# Antibody Fv mutations against a bacterial addiction module antitoxin

The target is a bacterial protein annotated as an addiction module antitoxin. Its site spans helices, a strand and loops, mixing hydrophobic and charged residues. All structures and outcomes here are computed predictions, untested by experiment.

Target sequence: MSHKVELTPKAEKYLKSMPKKFARQIIGKLELLGENPRPRGCKKIKADKERFRIHSGNYRIIYEVRDNVLLVLVIRIDHRQGVYKRHIRSIT

Starting Fv: VH: QVQLVESGGGLVQPGGSLRLSCAASGLTLSSYYMNWVRQAPGKGLEWVSVILKAGIIYYADSVKGRFTISRHNSKNTLYLEMNSLRPEDTAVYYCARTRGPDATPFDVWGQGTTVTVSS VL: DIQLTQSPSSLSASVGDRVTITCQASQDIDDELNWYQQKPGKAPKLLIYDASKLHTGVPSRFSASGSGTDFTFTISSLQPEDIATYYCQHEPNYSLFNYTFGGGTKVEIK

Predicted complex (target, then binder):
């Protein structure tokens, strides 16, 4: 039984702003979450919301698993070193 | 043998709605990236939308907010729900497969279904 | 966004002629370019992927080359069944799945 993967608008916007090679690698990892929402190397972040993180290179992917509706919701993607925190929501 | 068959095209007034279907045989739609590509009369090809293996969805800017791609896995059928249709949406609509996350070609195509938005 | 410019928009040639079509990308896209054939009234067919690789079952008279911004598609000896419009295509990175097609090249027999 596979999960559907959805992204929040914030996560999708971040993907659109990042270098294209890395965004493709992240998409590949997100698709694997559909088959296995709790892969080797995932770390649980919030027990009451079933939130986890995984990595793709220097990027962290924060996601929530909703097993009762077979959904993985990608909450946010960010850079492990905080490089993007100085950007004001790349904007416009 | 792999086959994609589109249906649901027709004549509709501007502002109207239409739902296209693409039935697959010889392949499991949820194992691939499934796309809609359209071709206006006498014009070239334009990509419309994709649904990825795990259900991640993208749209061309020209249709975002008006069109909805979906997939029904047990029916092995891809859909395109089109709302707020405009004359420039008039085209032959093809469903087409890409295999994965890399830059991959459209390697399987349906024969298309025609949508005419006429005022 | 990446734009693809095909040249020429149309051509006529005799059976047996060598036919060359070009596709120029507005930015460096490495080898991420595919070529399709669309015969009148039919769906497109994949001919070449990754700039130069022949898809299974495609006749060897079809070939292509290029990388970066300049790409070339060649029919070494034009046949009557090659009457079609030919399209180049790129999967631009992101906006991730905003695939881009060239404007097409219509090939006719004179």
């Amino acid at each position: 039984m596979s999960h559907k993967v959805e992204l929040t608008p914030k996560a999708e916007k971040y993907l659109k702003s990042m270098p294209k090679k890395f965004a493709r690698q992240i998409i590949g990892k997100l698709e694997l979450l559909g088959e296995n929402p709790r892969p080797r190397g995932c770390k649980k972040i919030k027990a009451d919301k079933e939130r986890f993180r995984i990595h793709s290179g220097n990027y962290r992917i924060i996601y929530e698993v909703r097993d009762n509706v077979l959904l993985v919701l990608v909450i946010r993607i960010d850079h492990r070193q905080g490089v993007y925190k100085r950007h004001i929501r790349s904007i416009t | 043998q792999v086959q994609l068959v589109e249906s649901g095209g027709g004549l509709v007034q501007p502002g109207g709605s239409l739902r296209l279907s693409c039935a697959a045989s010889g392949l499991t739609l949820s194992s691939y990236y499934m796309n809609w590509v359209r071709q206006a009369p006498g014009k070239g090809l334009e990509w419309v939308s994709v649904i990825l293996k795990a259900g991640i969805i993208y749209y061309a800017d020209s249709v975002k907010g008006r069109f909805t791609i979906s997939r029904h896995n047990s029916k092995n059928t891809l859909y395109l729900e089109m709302n707020s249709l405009r004359p420039e949406d008039t085209a032959v609509y093809y469903c087409a497969r890409t295999r994965g996350p890399d830059a991959t070609p459209f390697d399987v195509w349906g024969q298309g279904t025609t949508v005419t938005v006429s005022s | 966004d990446i734009q693809l410019t095909q040249s020429p928009s149309s051509l006529s040639a005799s059976v047996g002629d060598r036919v060359t079509i070009t596709c120029q990308a507005s930015q460096d896209i490495d080898d991420e370019l595919n070529w399709y054939q669309q015969k009148p009234g039919k769906a497109p067919k994949l001919l070449i992927y990754d700039a130069s690789k022949l898809h299974t079952g495609v006749p060897s008279r079809f070939s292509a080359s290029g990388s970066g911004t300049d790409f070339t598609f060649t029919i070494s000896s034009l046949q009557p069944e090659d009457i079609a419009t030919y399209y180049c295509q790129h999967e631009p990175n992101y906006s991730l799945f905003n695939y881009t097609f060239g404007g097409g090249t219509k090939v006719e027999i004179k």

Numbering is sequential along each chain. Antibody residues are marked heavy or light, and unmarked residues belong to the target.

## Heavy Lys53Asn

Heavy Lys53, in CDR-H2, has a backbone hydrogen bond with Glu31. For predicted binding, asparagine is very harmful. The complex cannot be modelled reliably, so contacts offer no explanation, though losing a positive charge near Glu31 may matter.

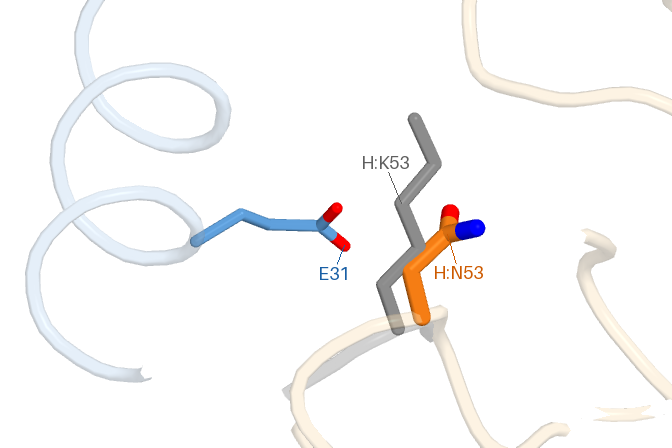
Heavy Lys53Asn near Glu31, with the old side chain gray, the new one orange and target residues blue. In every panel, a dashed line is a polar contact in that particular model; some don't hold up in repeat predictions, and the text doesn't count them.

## Heavy Tyr58Met

Heavy Tyr58, in CDR-H2, rests against Glu12. With methionine, the predicted interface is far better than the starting one, and this becomes the working design.

Methionine only grazes Leu7, Glu12 and Leu15, but heavy Ile56 gains a backbone hydrogen bond with Val5, heavy Lys64 forms a salt bridge with Glu12, and light Leu96 reaches Ile27. Removing the tyrosine, perhaps its hydroxyl in particular, may let the surrounding interface settle.

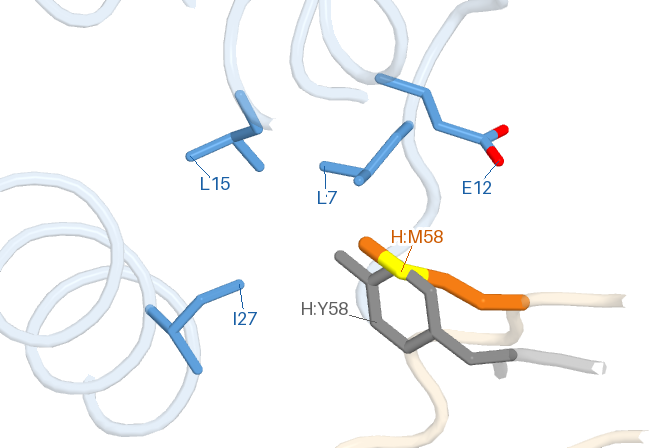
Heavy Tyr58Met with Leu7, Glu12, Leu15 and Ile27.

## Heavy Ala54Lys

Heavy Ala54, in CDR-H2, nestles against Val5 and Glu31 and has backbone hydrogen bonds with both. Lysine is predicted to reduce affinity sharply compared with the working design. No dependable binding arrangement emerges, possibly because the long side chain does not fit.

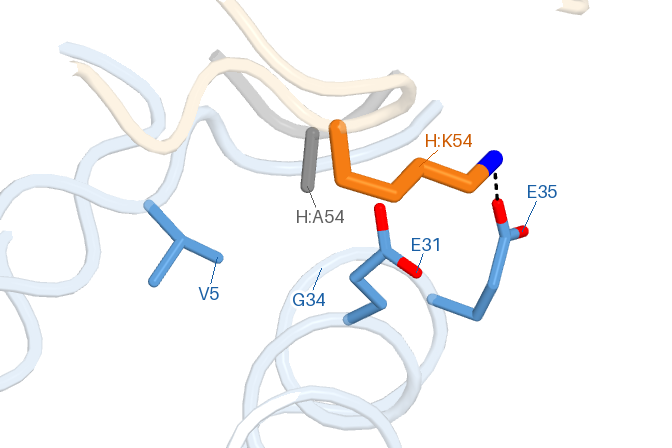
Heavy Ala54Lys with Val5, Glu31, Gly34 and Glu35.

## Heavy Ala54Val

The same alanine, against Val5 and Glu31, becomes valine. This weakens predicted binding. Valine keeps both packing partners and the backbone bond to Val5, and some packing appears elsewhere, but heavy Lys53 loses its hydrogen bond to Glu31. The branched side chain probably nudges the loop out of place.

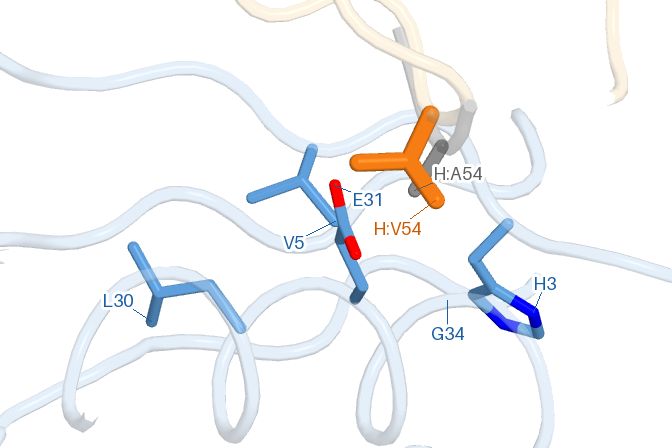
Heavy Ala54Val with His3, Val5, Leu30, Glu31 and Gly34.

## Heavy Ile56Met + heavy Ile57Gln

In CDR-H2, heavy Ile56 lies on Val5, Leu7 and Leu30, while heavy Ile57 has no consistent target contact. For this design, predicted affinity falls relative to the working design.

Methionine keeps the old contacts and adds Ile27 and Glu31, while glutamine brushes Lys4 and Glu12. The contacts do not explain the decline, and neither mutation can be blamed alone.

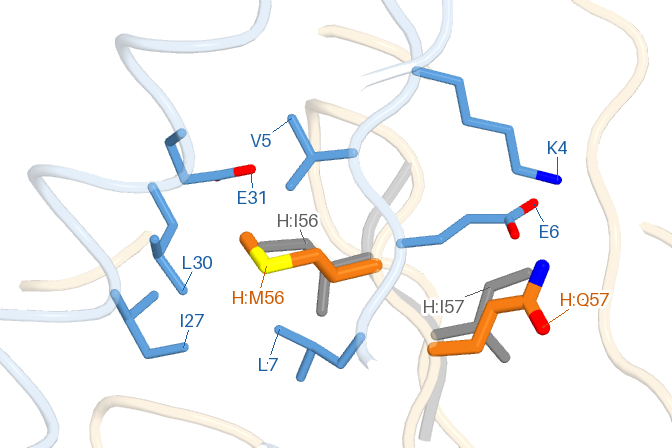
Heavy Ile56Met + heavy Ile57Gln with Lys4, Val5, Leu7, Ile27, Leu30 and Glu31.

## Heavy Leu52Val + heavy Asp102Leu

Heavy Leu52, in CDR-H2, presses against Glu31, and heavy Asp102, in CDR-H3, just reaches Arg24. The prediction places this pair far below the working design, without a reliable placement on the target. Shortening the leucine or removing a negative charge near Arg24 could be responsible.

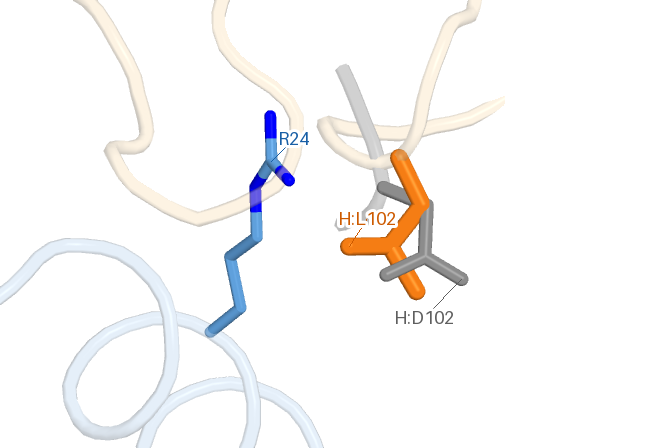
Heavy Asp102Leu near Arg24, with the variant overlaid on the working design's pose.

## Light Leu96Asp

Light Leu96, in CDR-L3, covers Ala23 and Ile27. Aspartate is harmful to predicted binding. It gives up both contacts and only skims Lys16. A short, charged side chain is probably a poor partner for this hydrophobic helix surface.

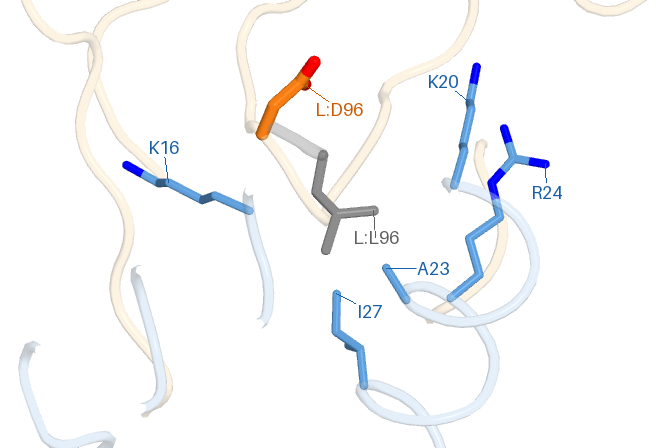
Light Leu96Asp with Lys16, Lys20, Ala23, Arg24 and Ile27.

## Heavy Ala54Ser + heavy Ile56Glu

Both original residues pair with the backbone of Val5, with heavy Ala54 also meeting Glu31 and heavy Ile56 covering Leu7 and Leu30. The predicted interface is far worse than that of the working design, and its geometry is uncertain. Placing a charge on the hydrophobic patch is a plausible cause, although serine may contribute.

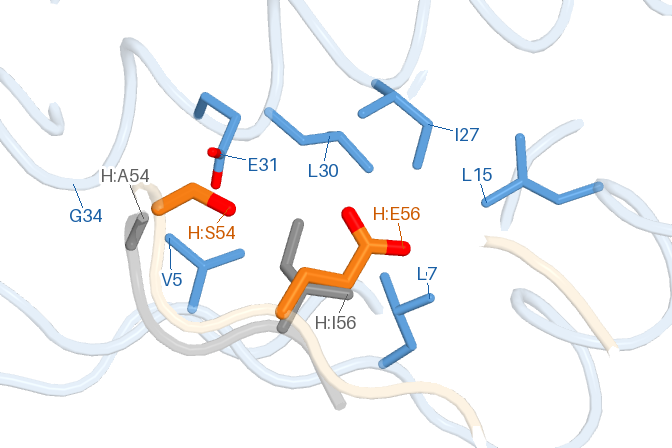
Heavy Ala54Ser + heavy Ile56Glu overlaid on the working design's pose, with Val5, Leu7, Leu30 and Glu31.

## Heavy Pro101Val

Heavy Pro101, in CDR-H3, makes only glancing contact with Arg24. Valine is predicted to enhance affinity and joins the working design. It sits against Arg24, probably offering a better surface for the nonpolar stretch of the arginine side chain.

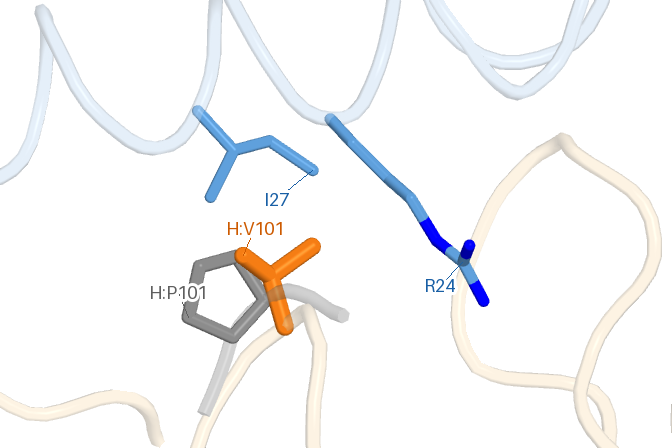
Heavy Pro101Val with Arg24 and Ile27.

## Heavy Ala54Lys in the heavy Val101 background

Heavy Ala54, still against Val5 and Glu31, again becomes lysine. This greatly weakens predicted binding. Lysine touches Glu31 and forms a salt bridge with Glu35, but the Val5 packing and both backbone bonds disappear. The new charge pair apparently cannot replace alanine's close fit.

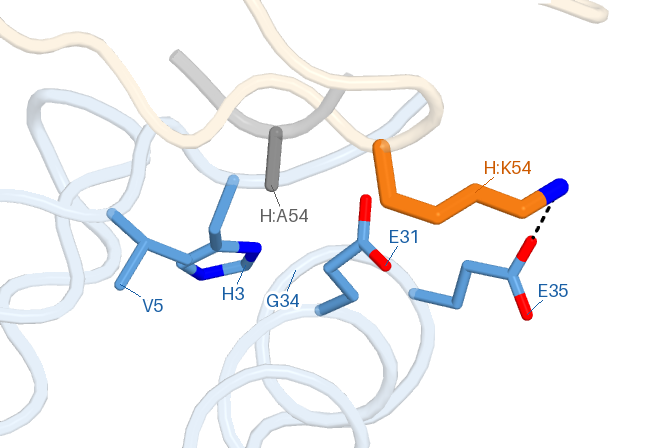
Heavy Ala54Lys with His3, Val5, Glu31, Gly34 and Glu35.

## Heavy Gly55Asn

Heavy Gly55, in CDR-H2, lightly touches Lys4 and Val5. With asparagine, expected affinity falls steeply.

Its own contacts stay faint, but heavy Leu52 loses its packing against Glu31, and heavy Lys53 and heavy Ala54 lose their hydrogen bonds to it. A new salt bridge from heavy Asp102 to Arg24 does not compensate. Glycine may allow a turn that other residues strain.

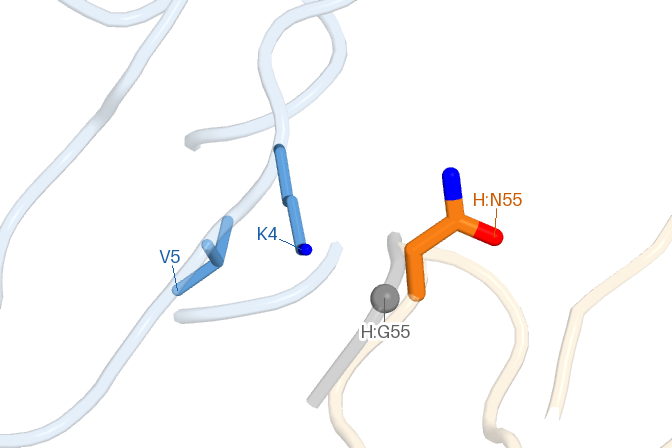
Heavy Gly55Asn with Lys4 and Val5.

## Light Pro92Gln

Light Pro92, in CDR-L3, has a backbone hydrogen bond with Lys20. The prediction places glutamine above the working design, so it is carried forward.

Glutamine itself hardly meets Lys20, but light Glu91 and light Asn93 gain backbone hydrogen bonds with that residue, and light Glu91 also packs against it. Removing the proline ring probably frees the loop to position these neighbours.

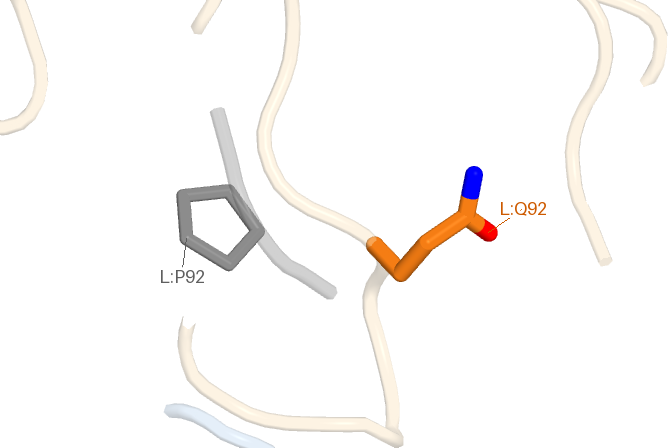
Light Pro92Gln, with no target residue near enough to be drawn.

## Heavy Lys53Gly

Heavy Lys53 still has its backbone hydrogen bond with Glu31. For predicted binding, glycine is harmful. The bond survives and heavy Asp61 gains a salt bridge with Lys16, so the contacts do not account for the loss. Together with the asparagine result, this suggests that lysine helps through its charge or by supporting the loop's shape.

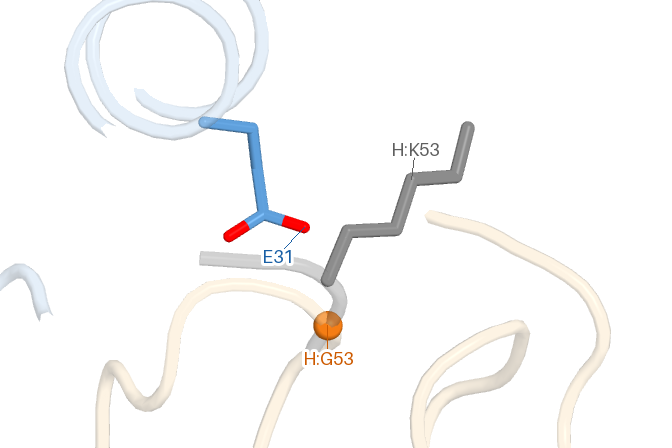
Heavy Lys53Gly with Glu31.

## Heavy Gly55Phe + light Glu91Trp

Heavy Gly55 skims Lys4 and Val5, while light Glu91 contacts Lys20 and forms a salt bridge with Arg24. The computed interface for this pair is far worse than that of the working design.

Phenylalanine leans on Lys4, and tryptophan on Lys20 and Arg24. The salt bridge is gone, as are the backbone bonds of light Glu91 with Lys20, heavy Ile56 with Val5 and heavy Val101 with Arg24. Either bulky residue could be displacing the loops.

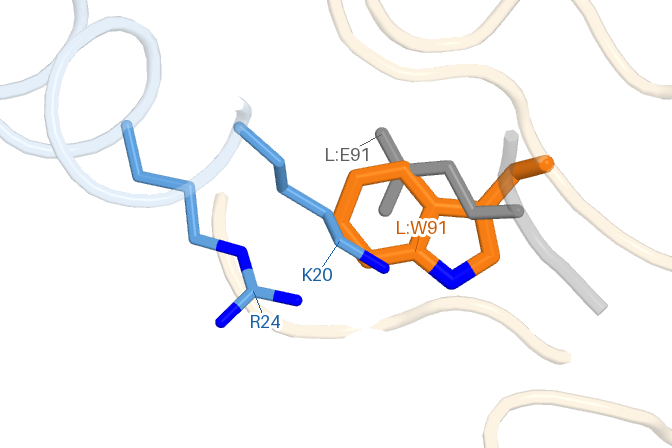
Light Glu91Trp with Lys20 and Arg24.

## Heavy Gly55Leu

Heavy Gly55, beside Lys4 and Val5, now becomes leucine with no other change. This is predicted to reduce affinity greatly. Leucine rests on Lys4, but heavy Leu52 leaves Glu31, and the backbone bonds of heavy Ala54 with Glu31 and heavy Ile56 with Val5 break. Polar and nonpolar replacements both disturb the neighbours, which suggests that the turn needs glycine.

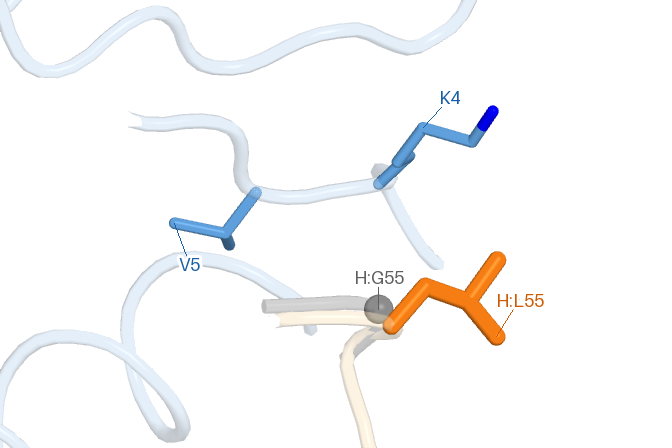
Heavy Gly55Leu with Lys4 and Val5.

## Heavy Tyr33Phe + heavy Met58Phe

Heavy Tyr33, in CDR-H1, lies against Glu31, and heavy Met58 against Leu15. The pair improves predicted binding, and both mutations enter the working design.

Heavy Phe33 only brushes Ile27 and Glu31, whereas heavy Phe58 spreads over Leu7, Glu12, Lys16 and Ile27. Heavy Lys53 gains packing with Glu31 and light Tyr94 with Ser17, while light Glu91 loses its packing with Lys20. A ring without tyrosine's hydroxyl may suit heavy position 58, but neither mutation is tested alone.

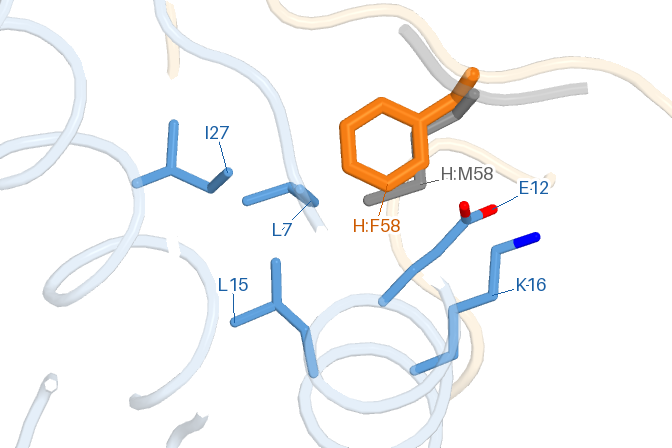
Heavy Met58Phe with Leu7, Glu12, Leu15, Lys16 and Ile27.

## Light Ser95Gly

Light Ser95, in CDR-L3, pairs backbone to backbone with Lys16. With glycine, predicted affinity stays about level, and the working design keeps serine.

The backbone bond moves to Met18. Gains elsewhere, including a salt bridge from heavy Asp61 to Lys16, appear to offset lost packing on Lys16, Ser17 and Glu31.

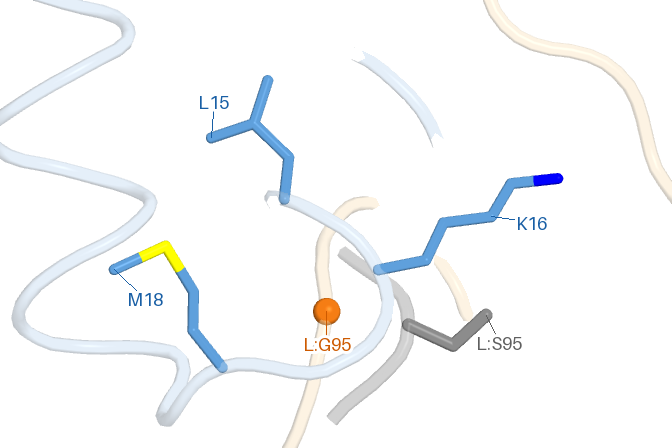
Light Ser95Gly with Leu15, Lys16 and Met18.

## Heavy Tyr33Phe + heavy Tyr58Phe + heavy Pro101Val + light Pro92Gln

The best design carries these four mutations relative to the starting Fv. It is predicted to bind far better than the start, and its interface is modelled with confidence.

Final Fv: VH: QVQLVESGGGLVQPGGSLRLSCAASGLTLSSYFMNWVRQAPGKGLEWVSVILKAGIIFYADSVKGRFTISRHNSKNTLYLEMNSLRPEDTAVYYCARTRGVDATPFDVWGQGTTVTVSS VL: DIQLTQSPSSLSASVGDRVTITCQASQDIDDELNWYQQKPGKAPKLLIYDASKLHTGVPSRFSASGSGTDFTFTISSLQPEDIATYYCQHEQNYSLFNYTFGGGTKVEIK

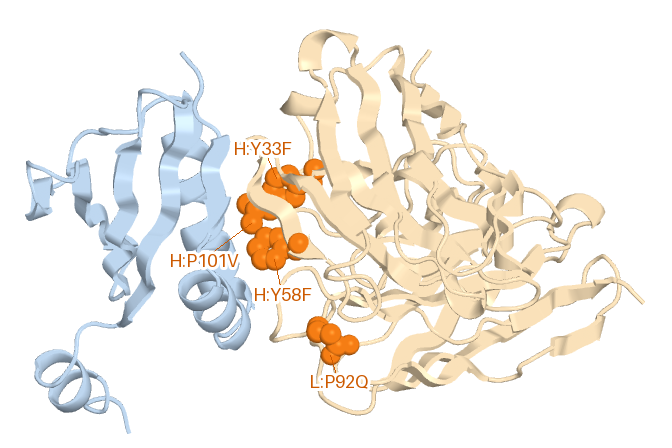
The whole complex, with the target pale blue, the binder pale orange and side chains that differ from the start as orange spheres.

## What this target wants from a binder

Along the target's strand and at Glu31, the predictions favor a closely fitting CDR-H2: small heavy Ala54, flexible heavy Gly55 and lysine at heavy position 53. Hydrophobic heavy Leu52, heavy Ile56 and heavy Phe58 cover the patch formed by Val5, Leu7, Ile27 and Leu30, although the evidence for these three comes from paired mutations.

Around Lys20, Ala23 and Arg24, they favor nonpolar heavy Val101 and light Leu96, with acidic light Glu32 and light Glu91 supplying salt bridges. Glutamine is preferred to proline at light position 92, apparently because it helps the CDR-L3 backbone engage Lys20.

The predictions argue against larger residues at heavy positions 54 and 55, negative charges on the hydrophobic surfaces, and extra side-chain contacts that come at the cost of the CDR-H2 backbone hydrogen bonds.